# Reading an antibody interface on a RelE/ParE toxin

An arginine flanked by two more arginines stands out on a loop of the target, a RelE/ParE family toxin from a type II toxin-antitoxin system of Isosphaeraceae. The binder is an antibody Fv. All structures and effects here come from computation, and none has been measured in an experiment.

Target sequence: MKYRVVVTARARADAVEAFRWMFERSPDAAARWYVGLEKAIAALAETPMRHPVAEEESEHLGIPLRQMLYGRRRGVHRILFSIEHDVVTLHFIRHGAQGPIEH

Starting antibody: VH: QVQLVQSGAEVKKPGASVKVSCKASGYNFTDHYMHWVRQAPGQGLEWMGWIDPEDGETNYTQMFQGRVTMTRDTSISTAYMEVSRLRSDDTAVYYCARDRPDSNSGWSLDVWGKGTTVTVSS VL: QSALTQPPSASGSPGQSVTISCTGTSSDVDRFLYVSWYQQHPGKAPKLMIYENSKRPSGVPDRFSGSKSGNTASLTVSGLQAEDEADYYCSSTGPNYNLVFGGGTKLTVL

Here is the predicted structure of the unmutated complex.
């Protein structure tokens, strides 16, 4: 089954913020990170349930969220998304060291 | 074609060092972490560490801290793993394997070298 | 000792299904979120069969499937064939971005 992937304005803003932060340190690394992020997001069209439930965030926000980890070390990000019918909706993209999501 | 070609078998005495090479071809060498995994005769897979070929940063398993060095030469797309102060229980097949960096998180090693047998005998 | 525990052996007859388990022995930490599975025939390098808990690389038959619930991952091999006789290892990413392998399971096709 193939899902339609939708990126919210908040998630898009999160991605831009992360890209800018990385770009100031290494333009080449930021470019590769962004290309990989786009591929990771597009891949959510297939079997998005393979990514684990984000239990704390789901309880905090009152919606069932899953998390996809993207990256390997100081560039690791958590991509928080929900699944409703055949639609995957990206809500947040958070750096691995960031605190809980605020309302 | 993506492949990892490792250097040939080595026979060493205890206390010596061994350096194994792993030459990558068919992909952009700096885009994929390189892992080293060993397997003693009749035993399971044991992770040794990884190197990021882009900047040379490494992460080693605690058991090998102080005895292993992982390096790379990006001009020839080659990773290296050196173990010093060899012991008889270091006898194993040593593999290099690259990480699958696509849309994933977590390590998944999608291409493996054929392995390098290192025999340490007194 | 591995932080991932597998049964040392499993078996089935041709055409049957076999499930191999992989259980985390440390506390339920977020760092064991994704499990991969590798197949290894004698004298050969391991081959990636499943990544990201349930995704198959190109060229891996769909009779190999993976799942994960809590601290336990499973590899299911359906429609067993003689060539499926091999060692199978699970792996995950540990808390310091290290790689952890399970102890391995020898699958025998009767």
């Amino acid at each position: 089954m193939k899902y339609r992937v939708v990126v919210t304005a908040r998630a898009r803003a999160d991605a831009v913020e992360a890209f800018r932060w990385m770009f100031e340190r290494s333009p080449d690394a930021a470019a590769r990170w962004y290309v990989g992020l786009e591929k990771a997001i597009a891949a959510l069209a297939e079997t998005p349930m393979r990514h684990p439930v984000a239990e704390e965030e789901s309880e905090h926000l009152g919606i069932p969220l899953r998390q996809m980890l993207y990256g390997r070390r100081r560039g690791v990000h958590r991509i928080l998304f929900s699944i409703e019918h055949d639609v995957v909706t990206l809500h947040f993209i958070r750096h691995g060291a960031q605190g809980p999501i605020e309302h | 074609q993506v492949q990892l070609v490792q250097s040939g078998a080595e026979v060493k005495k205890p206390g010596a060092s061994v350096k194994v090479s792993c030459k990558a071809s068919g992909y952009n060498f700096t885009d994929h972490y390189m892992h080293w995994v060993r397997q003693a005769p009749g035993q399971g897979l044991e992770w040794m560490g990884w190197i990021d070929p882009e900047d040379g940063e490494t992460n080693y398993t605690q058991m090998f801290q102080g005895r292993v060095t992982m390096t790379r030469d990006t001009s020839i797309s080659t990773a290296y793993m050196e173990v010093s102060r060899l012991r008889s229980d270091d006898t194993a097949v040593y593999y290099c394997a690259r990480d699958r960096p696509d849309s994933n998180s977590g390590w998944s090693l999608d291409v493996w070298g054929k392995g390098t047998t290192v025999t340490v005998s007194s | 000792q591995s932080a991932l525990t597998q049964p040392p052996s499993a078996s089935g007859s041709p055409g049957q299904s076999v499930t191999i388990s992989c259980t985390g022995t440390s506390s339920d930490v977020d760092r064991f979120l994704y499990v991969s599975w590798y197949q290894q025939h004698p004298g050969k390098a391991p081959k990636l069969m499943i990544y990201e808990n349930s995704k198959r690389p190109s060229g891996v038959p769909d009779r190999f499937s993976g799942s994960k619930s809590g601290n336990t991952a499973s590899l299911t091999v359906s429609g067993l064939q003689a060539e499926d006789e091999a060692d199978y290892y699970c792996s995950s990413t540990g808390p310091n971005y290290n790689l952890v392998f399970g102890g391995g399971t020898k699958l025998t096709v009767l």

Numbering runs sequentially along each chain, without an antibody numbering scheme. Antibody residues are marked heavy or light, and unmarked residues belong to the target. Each round mutates the template, the best design so far, and is judged against it.

## Round 1: heavy D102W and light Y97L

Q: Heavy D102, in CDR-H3, has no steady contact, while light Y97, in CDR-L3, lies against R73 and V76. What happens with tryptophan and leucine in their places?

A: The pair is predicted to be strongly deleterious, and the template stays. The variant cannot be placed reliably on the target. Losing the aromatic ring beside R73 may matter, but either mutation could be responsible.

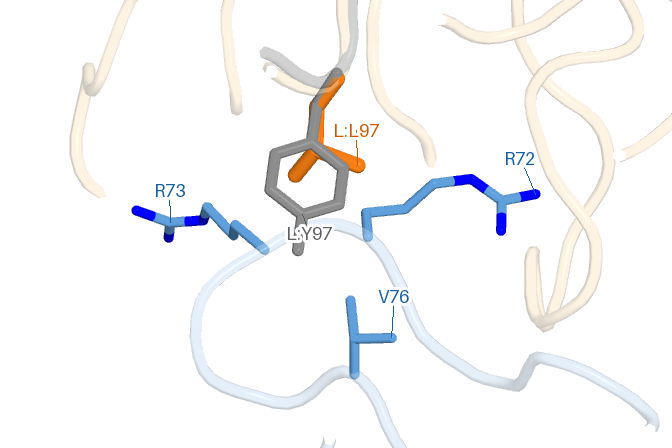
Light Y97L near R72, R73 and V76, with the old side chain gray, the new one orange and target residues blue. Dashes in these pictures mark polar contacts in a single prediction; some don't hold up in repeat predictions, and the text doesn't count them.

## Round 2: heavy S103E and light N53V

Q: Heavy S103, in CDR-H3, grazes A40, and light N53, in CDR-L2, hydrogen-bonds to the R50 backbone. How do glutamate and valine fare?

A: They are predicted to impair binding and are dropped. No dependable model of the complex emerges. Valine cannot make the asparagine's side-chain hydrogen bond, which is one possible cause.

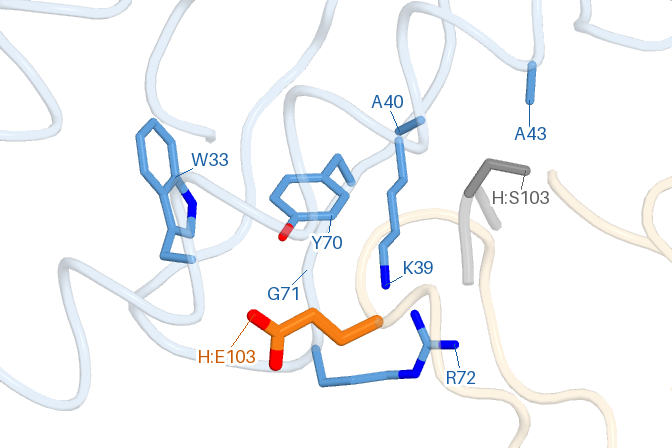
Heavy S103E with K39, A40 and Y70.

## Round 3: heavy S103T and light Y34S

Q: Heavy S103 has only its faint contact with A40. Light Y34, in CDR-L1, rests on H51, P52 and L69, hydrogen-bonding to H51 and the backbone of Q67 and L69. What do threonine and serine do?

A: A large destabilization of the complex is predicted, so neither is kept. The binding geometry becomes uncertain. Serine retains a hydroxyl but lacks tyrosine's reach and flat surface, making it the likelier culprit.

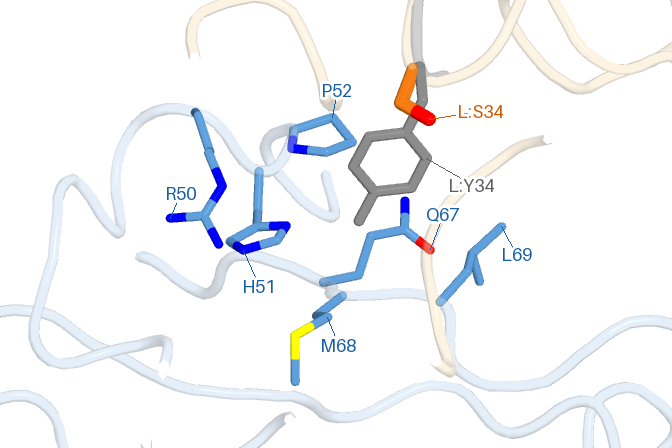
Light Y34S with H51, P52, Q67 and L69.

## Round 4: light E52H and light S54E

Q: In CDR-L2, light E52 forms a salt bridge with R50, which light S54 only brushes. What follows when they become histidine and glutamate?

A: Binding is predicted to be severely impaired, and the template holds. With no trustworthy placement to inspect, one can only infer that an acid two positions along may not replace the original salt bridge.

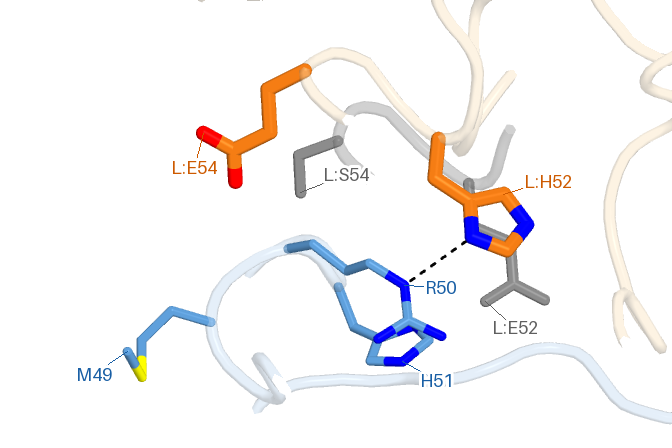
Light E52H and S54E beside M49, R50 and H51.

## Round 5: heavy S103E and heavy N104T

Q: Heavy S103 skims A40, and its CDR-H3 neighbor, heavy N104, skims L69 through R72. What is the effect of glutamate and threonine?

A: The pair is predicted to be beneficial and enters the template. Heavy E103 settles against A40, while heavy T104 meets M68 and hydrogen-bonds to R72 through its backbone. Firmer CDR-H3 contacts apparently outweigh a lost salt bridge between heavy D55 and R74. Since heavy S103E is tolerated here, suspicion for round 2 shifts toward light N53V.

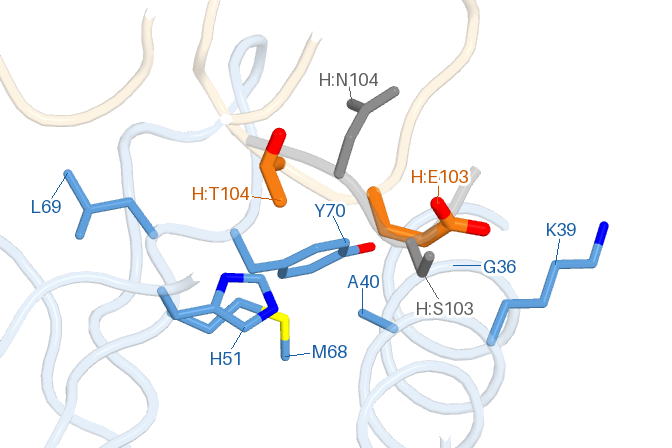
Heavy N104T and S103E with K39, A40, M68 and L69.

## Round 6: light K55L and light P95L

Q: Light K55, in CDR-L2, holds a positive charge near R50. Light P95, in CDR-L3, has no lasting contact. What comes of leucine at both?

A: The mutations are predicted to stabilize the complex, and both are carried forward. Light L55 lies against R50, while light L95 still has no regular partner. Replacing charge repulsion with nonpolar contact is a plausible reason, though it is not tested alone. Elsewhere, heavy P101 gains a backbone hydrogen bond to R72 and heavy T104 leaves M68.

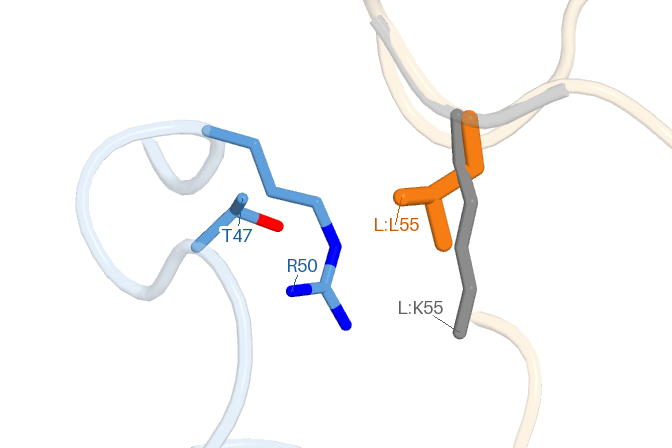
Light K55L beside T47 and R50.

## Round 7: heavy D55T and light E52N

Q: Heavy D55, in CDR-H2, forms a salt bridge with R73, as light E52 does with R50. What if both acids become uncharged?

A: The change is predicted to be highly deleterious and is discarded. Heavy T55 loses steady contact, light N52 merely grazes R50, and the antibody shifts. These arginines seem to favor charged partners, although the two losses cannot be weighed separately.

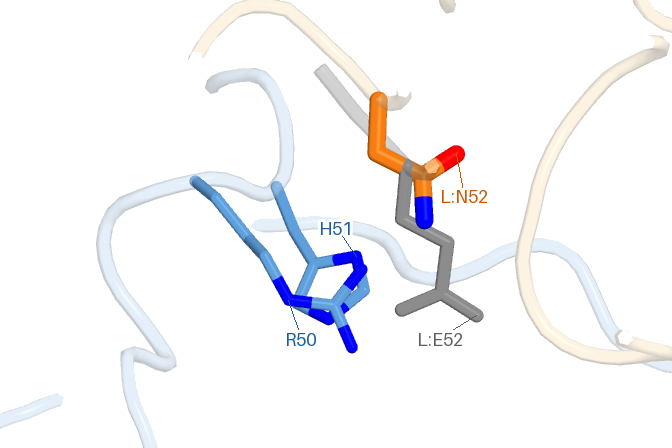
Light E52N with R50 and H51.

## Round 8: heavy S105E and heavy G106W

Q: In CDR-H3, heavy S105 touches L69 and hydrogen-bonds to its backbone, while the heavy G106 backbone bonds to R72. How do glutamate and tryptophan compare?

A: Predicted binding is impaired, leaving the template unchanged. Heavy E105 finds no steady partner. Heavy W106 reaches L69 and V76, but the antibody moves and heavy Y33 lets go of R72 and R73. Bulk in place of glycine may push the loop out of position.

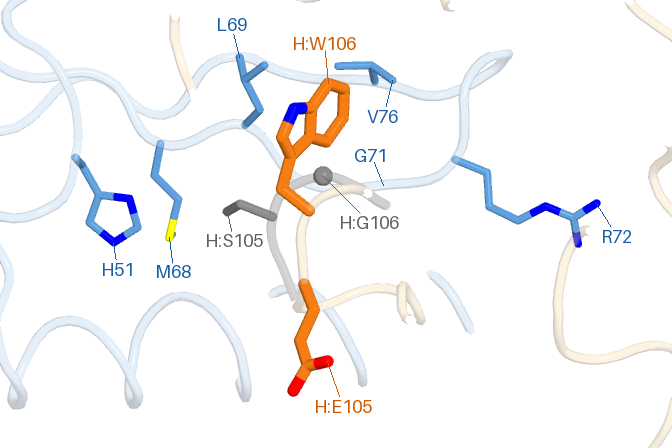
Heavy G106W and S105E with L69, R72 and V76.

## Round 9: heavy D99N and heavy T104K

Q: Both CDR-H3 residues hold R72, heavy D99 by a salt bridge and heavy T104 by a backbone hydrogen bond. What do asparagine and lysine bring?

A: They are predicted to destabilize the complex greatly and are set aside. Heavy N99 loses regular contact, and heavy K104 only brushes A40, A43, L69 and Y70. Removing an acid and adding a base probably suits this arginine-rich surface poorly.

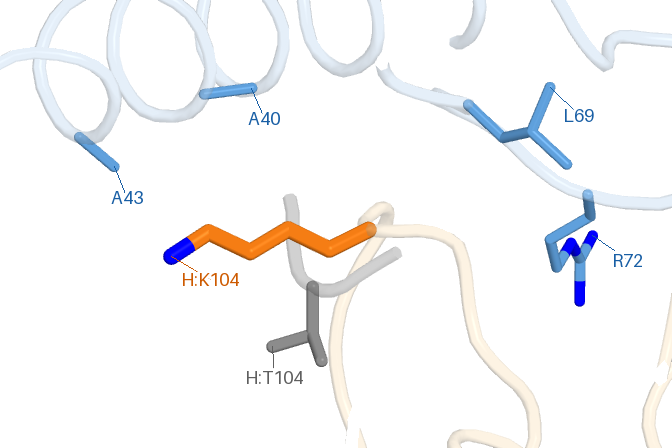
Heavy T104K with A40, A43, L69 and R72.

## Round 10: heavy G106I and light D30E

Q: Heavy G106 bonds to R72 through its backbone, and light D30, in CDR-L1, has no stable contact. What results from isoleucine and glutamate?

A: The predicted effect is deleterious, so the template stands. Heavy I106 scarcely reaches R72, light E30 remains unengaged, and the antibody repositions. As in round 8, replacing the glycine accompanies loss of its hydrogen bond, suggesting little room for a large side chain.

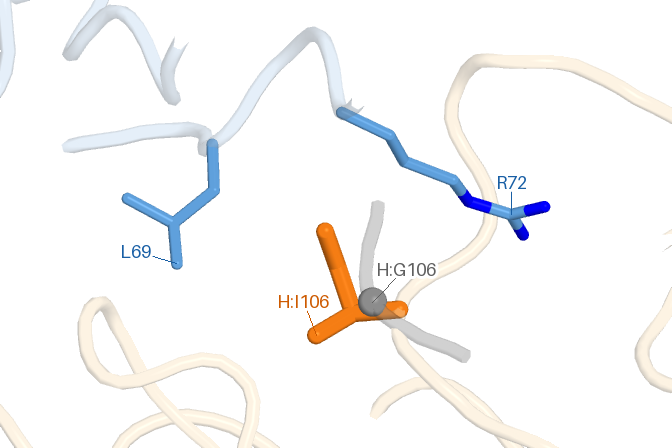
Heavy G106I beside L69 and R72.

## Round 11: heavy T104N and light L33K

Q: Heavy T104 makes a backbone hydrogen bond to R72, and light L33, in CDR-L1, covers P52, Q67 and L69. How does the design respond to asparagine and lysine?

A: Binding is predicted to be greatly impaired, and neither is retained. Heavy N104 rests on Y70 without the R72 bond, and light K33 keeps only P52. A charge probably fits this largely nonpolar patch badly, but undoing heavy N104T may also contribute.

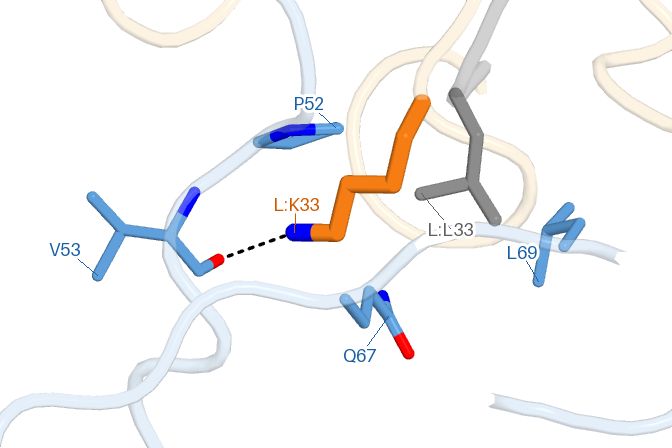
Light L33K with P52, Q67 and L69.

## Round 12: heavy D102N and light L33F

Q: Heavy D102 now lightly touches Y70, G71 and R72, while light L33 lies on P52, Q67 and L69. What do asparagine and phenylalanine change?

A: The pair is predicted to be roughly neutral, and the template is kept. Heavy N102 grazes R72, and light F33 sits loosely by P52 and L69. New contacts, such as heavy T104 with M68, may offset the losses. The charge on heavy D102 appears dispensable.

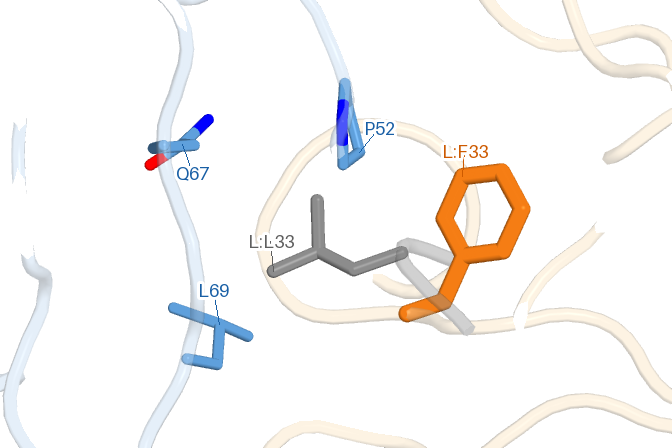
Light L33F with P52, Q67 and L69.

## Round 13: heavy D102W and heavy S105I

Q: Heavy D102 skims Y70 through R72, and heavy S105 touches L69 and bonds to its backbone. What happens with tryptophan and isoleucine?

A: Together they are predicted to improve binding, and they join the template. Heavy W102 nestles against M22, A29, W33 and R73, with backbone hydrogen bonding to R72, while heavy I105 meets M68. The antibody shifts, and heavy D31 replaces heavy E54 as a partner for R32.

Burying nonpolar surface likely helps, though neither mutation earns the credit alone. Heavy D102W also appears in round 1, so that result may reflect light Y97L or the different template.

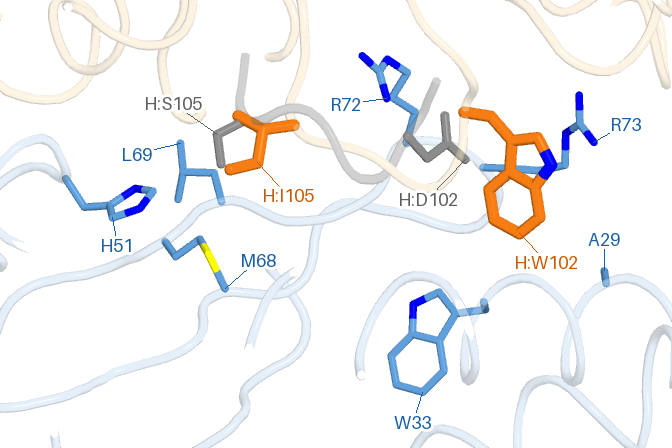
Heavy D102W and S105I with A29, W33, M68, R72 and R73.

## Round 14: heavy W102T and light Y34S

Q: Heavy W102 contacts M22, A29, W33, R72 and R73, and light Y34 engages H51, P52 and L69. What do threonine and serine do here?

A: The prediction is strongly deleterious, and both are rejected. No reliable arrangement of the complex is found, probably because the small side chains cannot cover either ring's surface.

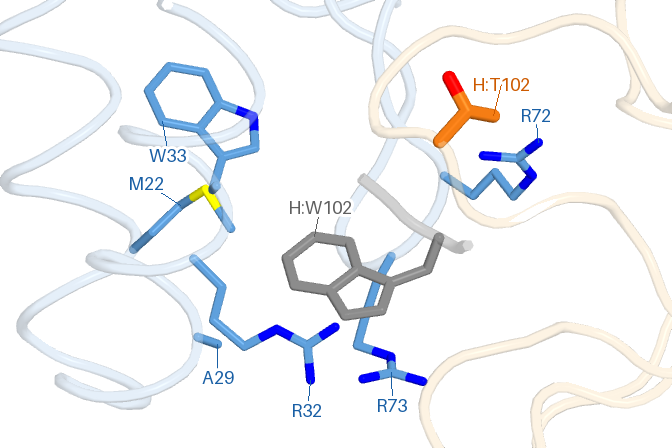
Heavy W102T with M22, A29, W33 and R73.

## Round 15: heavy W107D and light Y34N

Q: Heavy W107, in CDR-H3, lies against R72, and light Y34 spans H51, P52 and L69. How do aspartate and asparagine perform?

A: The complex is predicted to be sharply destabilized, so the template remains. Heavy D107 makes no lasting contact, light N34 only brushes L69, and the antibody moves. An opposite charge near R72 is apparently no substitute for a ring that reaches it, although the tyrosine loss confounds the comparison.

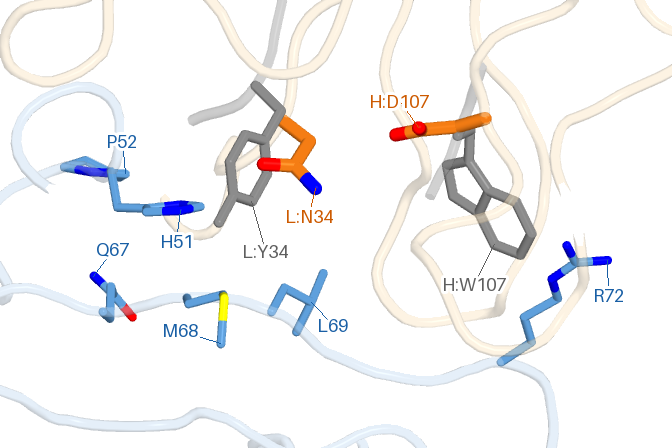
Light Y34N and heavy W107D with H51, P52, L69 and R72.

## Round 16: heavy W102T and heavy E103S

Q: Heavy W102 sits against M22, A29, W33 and R73 and bonds to R72. Heavy E103 forms a salt bridge with R32 and a backbone hydrogen bond to Y70. What follows from threonine and serine?

A: A major impairment of binding is predicted, and the pair is not adopted. Heavy T102 hydrogen-bonds to R72, while heavy S103 touches A40 and Y70 and bonds to the G71 backbone. These contacts seem unable to repay the lost nonpolar burial and salt bridge.

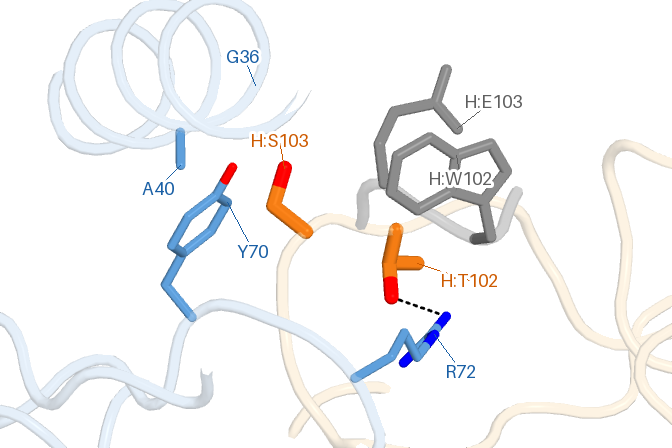
Heavy E103S and W102T with G36, A40, Y70 and R72.

## Round 17: heavy E103D and heavy T104A

Q: Heavy E103 engages R32 and Y70, and heavy T104 hydrogen-bonds to G71 and R72 through its backbone and to R72 through its side chain. What is the effect of aspartate and alanine?

A: They are predicted to be highly deleterious, and the template is unchanged. Heavy D103 pairs with K39 instead, heavy A104 has no steady contact, and the antibody shifts. The acid's length, the threonine's hydroxyl or both may help position CDR-H3.

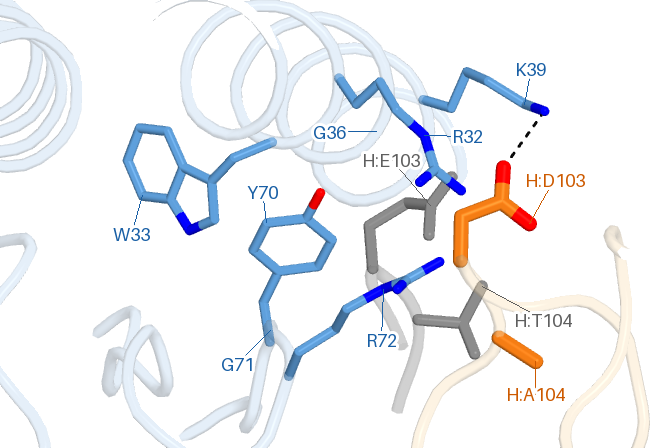
Heavy E103D and T104A with R32, K39, G71 and R72.

## The resulting design

The best design comes from round 13 and carries heavy D102W, S103E, N104T and S105I with light K55L and P95L. Its interface is modelled confidently, and it is predicted to bind far better than the starting antibody.

Final antibody: VH: QVQLVQSGAEVKKPGASVKVSCKASGYNFTDHYMHWVRQAPGQGLEWMGWIDPEDGETNYTQMFQGRVTMTRDTSISTAYMEVSRLRSDDTAVYYCARDRPWETIGWSLDVWGKGTTVTVSS VL: QSALTQPPSASGSPGQSVTISCTGTSSDVDRFLYVSWYQQHPGKAPKLMIYENSLRPSGVPDRFSGSKSGNTASLTVSGLQAEDEADYYCSSTGLNYNLVFGGGTKLTVL

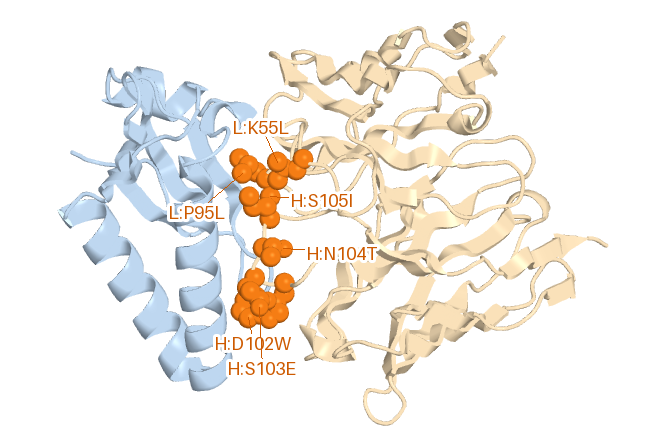
The whole final complex, with the target pale blue, the antibody pale orange and side chains that differ from the start as orange spheres.

## What this target wants from a binder

The predictions favor meeting the arginine loop with both acids and aromatic rings. Heavy D99, Y33 and W107 surround R72, heavy D52 and E54 pair with R73, and heavy D55 pairs with R74. Light Y97 covers G75 and V76.

In CDR-H3, the favored combination is tryptophan at heavy 102 against the helical M22, A29 and W33, glutamate at heavy 103 for R32, threonine at heavy 104 for hydrogen bonding, isoleucine at heavy 105 against M68, and glycine at heavy 106.

On the light chain, the models favor tyrosine at light 34 and a nonpolar residue at light 33 over P52 and L69, which light L95 also reaches. R50 is suited by the acid at light 52, the hydrogen-bonding asparagine at light 53 and a leucine at light 55.

The computed results argue against shrinking the contacting aromatics, neutralizing salt-bridging acids, adding lysine at the interface or putting bulk at heavy 106. Because every mutation is tested with a partner, each single-position preference remains an inference.